Shaping a minibinder against a NUDIX hydrolase

The binder covers a surface of the target, a NUDIX hydrolase, where a helical stretch lies beside β-strands. Aromatic and aliphatic side chains share this surface with lysines and other polar groups. The starting design is a helical minibinder of 93 residues.

Target sequence: MKKTVCIIFENDLGKILLLLRDNKPEIPYPNQWYILGGIVEEGETYEKAIAREMLEELGLELDIGNLKRVKVYNWPEKEEVIFHQKKDIDVDGINLQEGQEIRYFSRAEIAQMDLAFHDNQIAEDFFKSIDAYFSAVGPDLDSVGKDKLEKTE

Starting binder sequence: QKTKAEKKVEKVLKKLRKAAKKLKKENGGKVNLREMFEAFLKSESSEEAESEDELELFELSQELKQLLRQNRGSIEIFRLFWQFDGFLDDLDQ

Backbone model:
């Protein structure tokens, strides 16, 4: 059974980071956006795998001790472990070593996209959990204007 | 290191996991746990809970709701909530 990891980087506007895959016919899902991640190598923990992938792809060092698994998917072809961080990555400052581009997208934008693999479902599940959380806590009075705009869009 | 608030949330979530498993075992595919939990989070009264097991889930959900409200802005508590939400999806499959 193939094992994979991905990480949702969420910025302060509630957008998530995606990577545009290379436009090569020999890879799966060429020229499609996906949630950053990769295959877990033999003998590697999920935490080590996502840290290695982010270093290789973005030059970004993750603190393995702060990584938390937020969900596990058992797809027919693979097991996939999802990580999450609130992080404003300077996309223009990243020396991208794999793929064509990284960019933050809103929920509304992703709803109009055909992401690679199962990533539309992963993204929608994340945004549904956000909605459930905000329903439980109610509006944050310190950021009412921001929450109000996000809720109406 | 976990904060006192994080430990309280984890304790309630542990109880919620047990209550959810019991409901699913006793009702099989006839319940959607995520929908029930989210409805209980929105509810102000226990009138929607139709059994002892549902009432237990409702009461624990209210305890969780209070802890979430007391700890707005905690990314770690949001992640604990998200892990539980994903746990319910797994039980519903």
């Amino acid at each position: 059974m193939k094992k994979t990891v991905c990480i949702i980087f969420e910025n302060d506007l509630g957008k998530i980071l995606l990577l545009l895959r290379d436009n090569k016919p020999e890879i799966p899902y060429p020229n499609q956006w996906y949630i950053l991640g990769g295959i877990v190598e033999e003998g590697e923990t999920y935490e080590k795998a996502i840290a290695r992938e982010m270093l290789e792809e973005l030059g970004l060092e993750l603190d393995i001790g702060n990584l938390k698994r937020v969900k596990v998917y058992n797809w027919p072809e693979k097991e996939e472990v999802i990580f999450h961080q609130k992080k404003d990555i300077d996309v223009d400052g990243i020396n991208l070593q794999e793929g064509q581009e990284i960019r933050y997208f809103s929920r509304a934008e992703i709803a109009q996209m055909d992401l690679a693999f199962h990533d539309n479902q992963i993204a929608e599940d994340f945004f549904k959990s956000i909605d459930a959380y905000f329903s439980a806590v109610g509006p944050d009075l310190d950021s009412v204007g921001k929450d109000k705009l996000e809720k109406t869009e | 290191q976990k904060t006192k608030a994080e430990k309280k949330v984890e304790k309630v979530l542990k109880k919620l996991r047990k209550a959810a498993k019991k409901l699913k075992k006793e009702n099989g595919g006839k319940v959607n746990l995520r929908e029930m939990f989210e409805a209980f989070l929105k509810s102000e009264s226990s009138e929607e809970a139709e059994s002892e097991d549902e009432l237990e889930l409702f009461e624990l959900s209210q305890e969780l709701k209070q802890l979430l409200r007391q700890n707005r802005g905690s990314i770690e508590i949001f992640r604990l909530f998200w892990q539980f939400d994903g746990f319910l999806d797994d039980l519903d499959q």

All structures and binding changes are computed, not measured. Each mutant is made from the running best and compared with it. Mutated positions always belong to the binder.

1. Changing L to R at position 41, in helix 2, and R to E at loop position 72 leaves the modelled interface about as good as before. R41 still rests against target A136, while E72 loses the arginine's hydrogen bond to the backbone of target V137. That bond appears dispensable in this pairing. The starting design remains the running best.

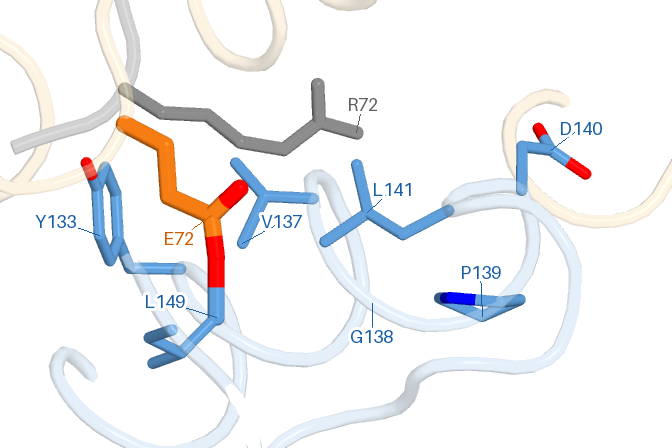
R to E at binder position 72 near target Y133, V137 and D140, with the old side chain gray, the new one orange and target residues blue. In every panel, a dashed line is a polar contact in that particular model; some don't hold up in repeat predictions, and the text doesn't count them.

2. With R to H at position 79, in helix 4, the modelled interaction gets much stronger. The arginine hydrogen-bonded to the backbone of target H84; the histidine bonds to H84 and also lies against target V70. A compact ring offering both polar atoms and a flat face probably suits this mixed strand surface. Binder G73 also gains backbone hydrogen bonds to target Y133 and E150. This mutant becomes the running best.

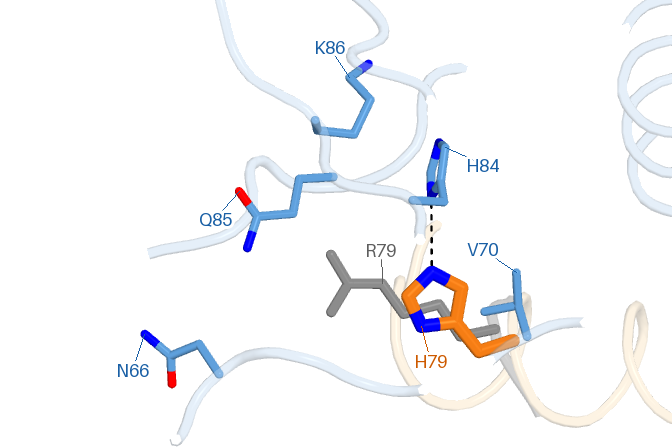
R to H at binder position 79, with target V70, H84 and K86.

3. The mutation G to D at loop position 73 makes the modelled interface deteriorate sharply. The glycine's backbone bonds to target Y133 and E150 disappear, and the aspartate sits near target D140. Repulsion between like charges is a likely cause, perhaps with the loss of glycine's conformational freedom. G73 stays.

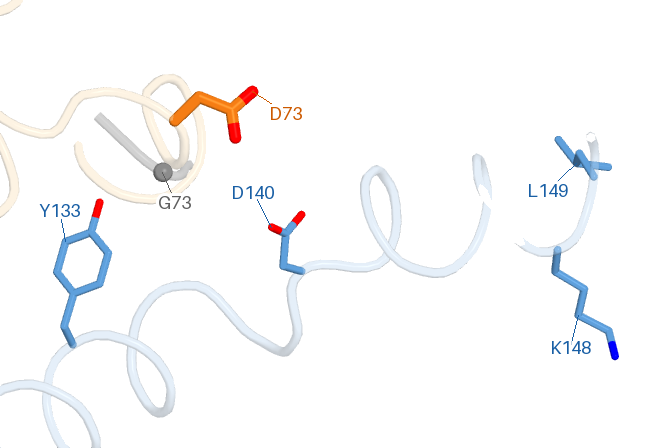
G to D at binder position 73, with target Y133 and D140.

4. Combining L to F at position 68, in helix 3, with F to W at position 78, in helix 4, is expected to hurt considerably. F68 adds target V137 to its contact with Y133, and W78 keeps the phenylalanine's neighbors while hydrogen-bonding to target S129. However, binder D85 loses its own bond to S129, and binder E38 leaves target A132. The larger rings may disturb the surrounding fit, though neither can be blamed alone. Both are discarded.

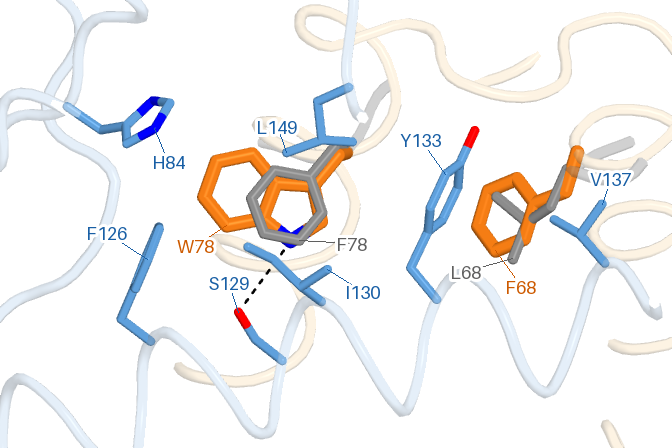
L to F at binder position 68 and F to W at position 78, with target S129, Y133 and V137.

5. When helix 4 receives W to L at position 82 and G to S at position 86, the modelled interface improves. The tryptophan touched target I8, V70, H84, F126 and S129, whereas the leucine keeps only V70. S86 makes firmer contact with target K71 than glycine did, and binder H79 adds a bond to the backbone of target H84, although binder G73 loses its backbone bonds. Less bulk may let the helix settle against the strands, but the two effects cannot be separated. Both mutations enter the running best.

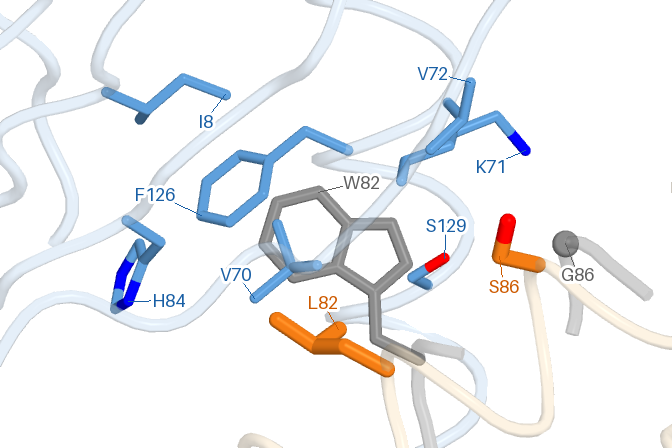
W to L at binder position 82 and G to S at position 86, with target V70, K71 and F126.

6. The pair L to I at position 41 and K to R at position 65, in helix 3, makes no appreciable difference to predicted binding. I41 covers target A136 as leucine did, while R65 only grazes it, where the lysine lay against it. Both swaps preserve side-chain character, which may explain the tolerance. Neither is kept.

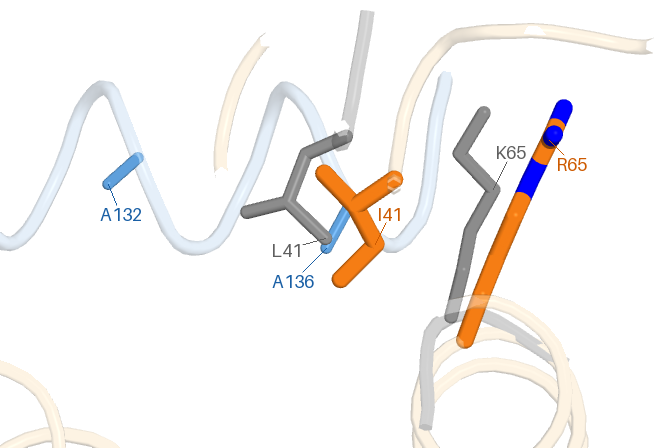
L to I at binder position 41 and K to R at position 65, with target A132 and A136.

7. After R to S at position 69, in helix 3, and D to Y at position 90, in helix 4, the modelled interaction is about as strong as before. S69 preserves the hydrogen bond to the backbone of target A136 but gives up contact with V137. D90 hardly reached target V72, and Y90 finds no lasting partner. The long arginine seems unnecessary, but the running best is unchanged.

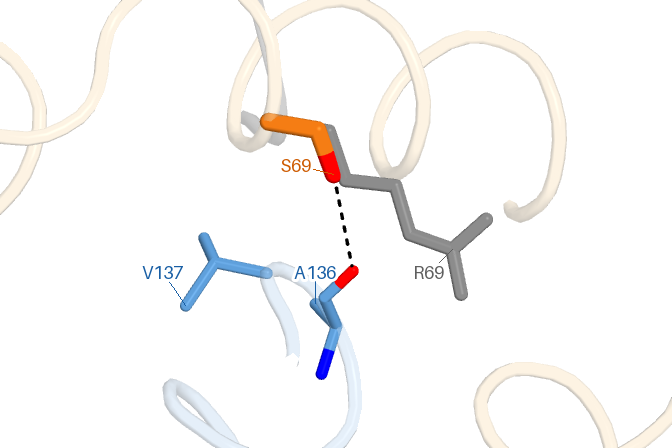
R to S at binder position 69, with target A136 and V137.

8. The mutant carrying E to F at position 59, in helix 3, and S to D at loop position 74 is expected to be a stronger binder. Neither position holds a persistent contact with the target, before or after. A salt bridge does appear between binder E76 and target K68, so the effect may be indirect, but the contacts do not reveal how either mutation acts. Both are carried forward.

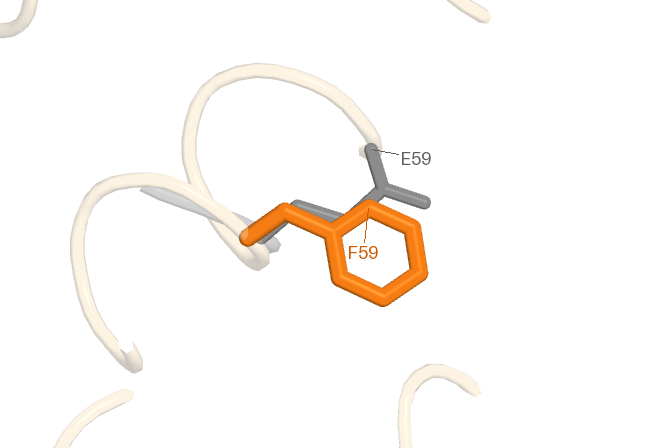
E to F at binder position 59, with no target residue close enough to draw.

9. Predicted binding holds steady with K to R at position 42, in helix 2, and L to F at position 57, in helix 3. The lysine's contact with target S135 dwindles with arginine, and neither residue at 57 engages the target. The S135 contact is probably minor. Neither mutation is retained.

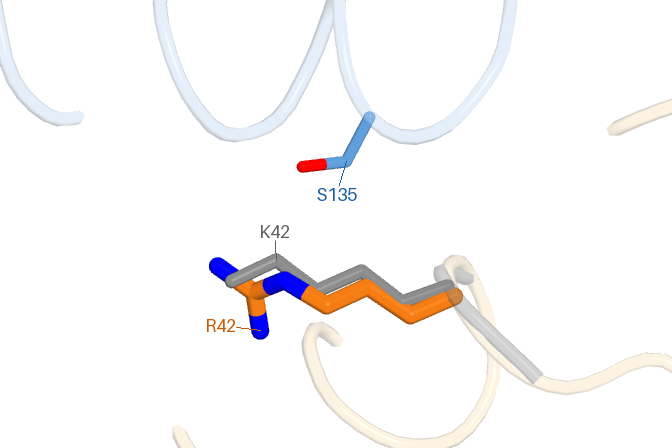
K to R at binder position 42, with target S135.

10. Introducing F to L at both positions 78 and 81, in helix 4, weakens the modelled interaction. L78 keeps target I130 but loses H84 and Y133; L81 keeps target Y133 but loses A132. The leucines presumably cover this largely nonpolar patch less fully, although the pair does not show which loss matters. Both phenylalanines stay.

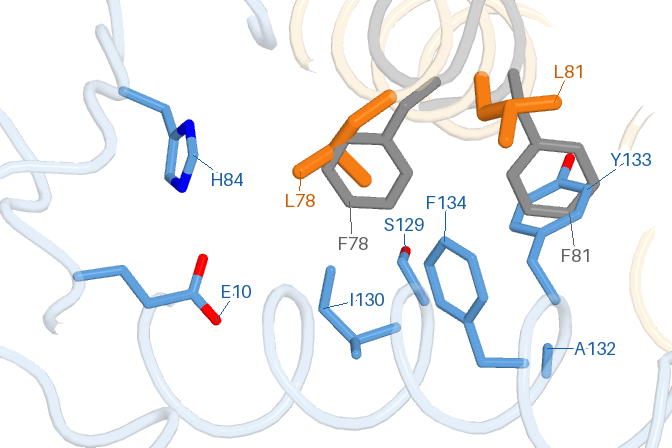
F to L at binder positions 78 and 81, with target H84, I130, A132 and Y133.

11. A much weaker binder is expected from H to E at position 79 together with L to W at position 82. E79 retains contact with target K68 and V70 and a hydrogen bond to H84, but loses the bond to the H84 backbone. W82 regains its broad contacts, including target I8 and F126. Tryptophan was present when H79 first helped, so suspicion falls mainly on the glutamate, without proof. The running best stands.

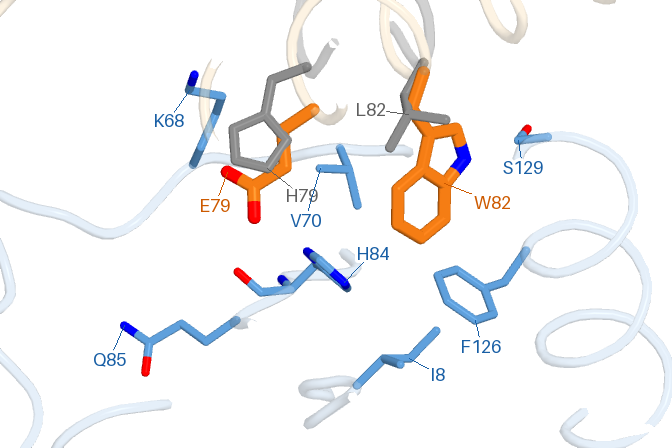
H to E at binder position 79 and L to W at position 82, with target V70, H84 and F126.

12. On its own, L to S at position 41 is expected to hurt. Serine still touches target A136, but binder R69 shifts its backbone-directed hydrogen bond from target A136 to V137, displacing that of binder R72. Since isoleucine and arginine were tolerated at 41 in paired mutants, a sizable hydrocarbon portion may be what covers the alanine well. L41 is kept.

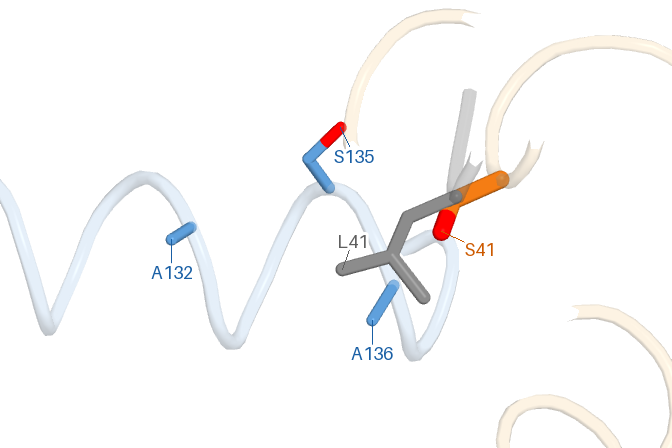
L to S at binder position 41, with target A132, S135 and A136.

13. Replacing a neutral side chain with a charged one, Q to K at position 70 in helix 3, leaves the modelled interface essentially unchanged. Neither residue makes lasting contact with the target, so the charge probably has little to act on. Q70 remains.

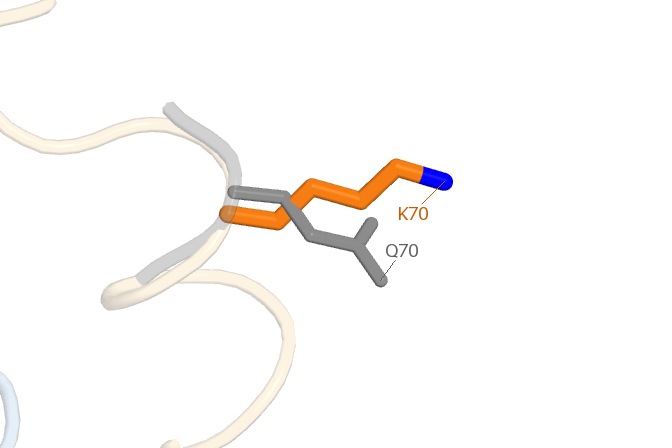
Q to K at binder position 70, with no target residue close enough to draw.

14. The mutation F to V at position 78 is expected neither to help nor to hurt. Valine keeps target Y133 and loses H84 and I130, while binder G73 regains its bond to Y133 and binder L82 reaches target S129, perhaps compensating. A ring is thus not essential here, which hints that position 81 mattered more in mutant 10, although leucine and valine may behave differently. F78 stays.

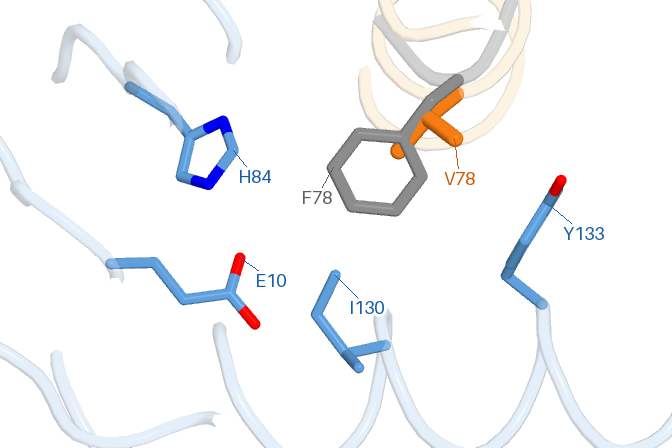
F to V at binder position 78, with target H84, I130 and Y133.

15. With H to D at position 79 and S to G at position 86, the modelled interface deteriorates greatly. D79 still contacts target K68 and hydrogen-bonds to H84, but loses V70 and the bond to the H84 backbone. G86 scarcely reaches target K71. Either mutation could contribute, though the parallel with mutant 11 suggests that a carboxylate replaces the histidine ring poorly. Both are rejected.

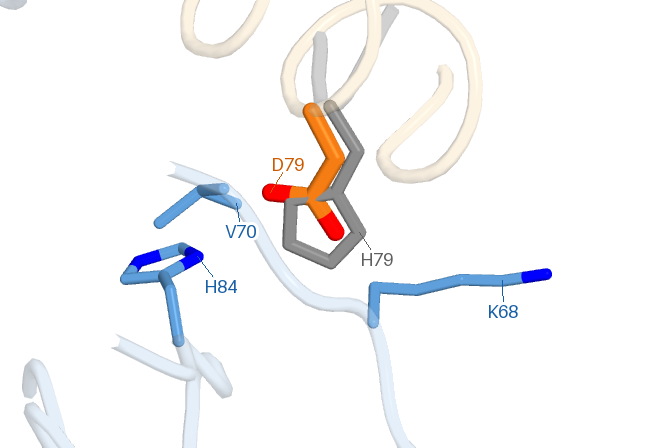
H to D at binder position 79, with target K68, V70 and H84.

16. Exchanging D to T at position 85, in helix 4, has no notable effect on the modelled interaction. Threonine preserves the hydrogen bond to target S129, which binder R34 now also reaches. A polar partner seems sufficient, with or without charge. D85 is retained.

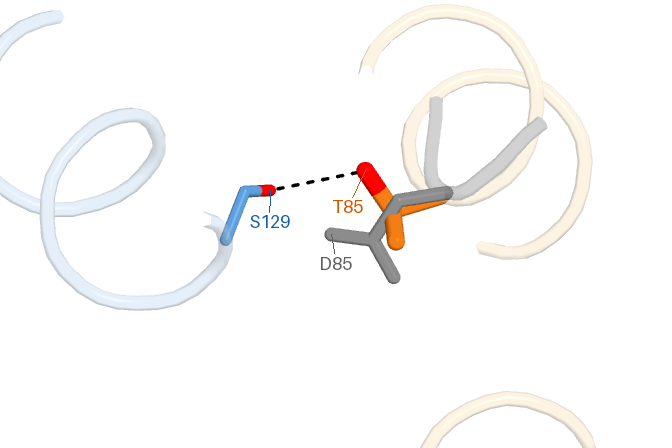
D to T at binder position 85, with target S129.

17. For R to Q at position 34, in helix 2, predicted binding stays about level. The arginine lay along target K128 and hydrogen-bonded to its backbone, whereas glutamine makes no persistent contact. Those interactions apparently add little, and R34 stays.

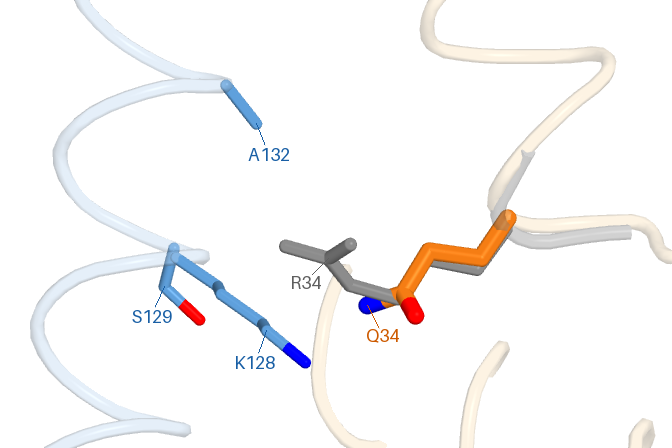
R to Q at binder position 34, with target K128, S129 and A132.

The overall best is mutant 8, which carries E to F at position 59, S to D at 74, R to H at 79, W to L at 82 and G to S at 86. Its interface is predicted with confidence, and it is expected to be a much stronger binder than the starting design.

Final binder sequence: QKTKAEKKVEKVLKKLRKAAKKLKKENGGKVNLREMFEAFLKSESSEEAESEDELELFFLSQELKQLLRQNRGDIEIFHLFLQFDSFLDDLDQ

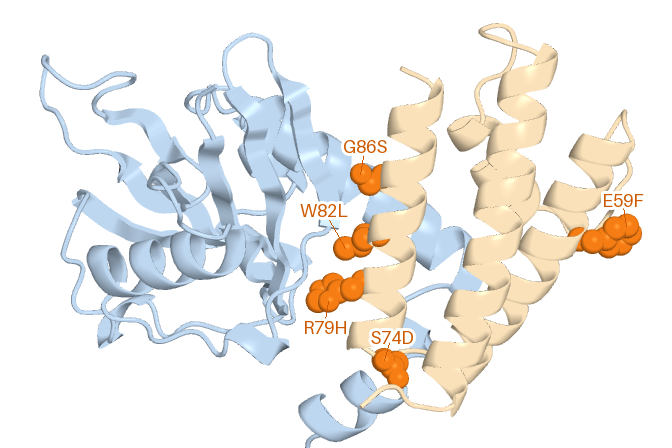
The final complex, with the target pale blue, the binder pale orange and side chains that differ from the start as orange spheres.

The predictions favor a binder whose helix 4 spans the target's strands and the neighboring helical patch. On the strands, the clearest preference is for histidine at binder position 79, against target V70 and hydrogen-bonded to H84. Leucine at 82 and serine at 86 are favored as a pair. On the helical patch, the predictions favor nonpolar cover for target A132 and Y133, probably best from phenylalanine at 81, with phenylalanine or valine at 78. Position 41 needs a substantial side chain over target A136, and aspartate or threonine at 85 can serve target S129. F59 and D74 help together, for reasons that remain unclear.

The predictions argue against aspartate at 73 near target D140, serine at 41 and, less certainly, acidic residues at 79. They also disfavor enlarging 68 and 78 together, or reducing both 78 and 81 to leucine.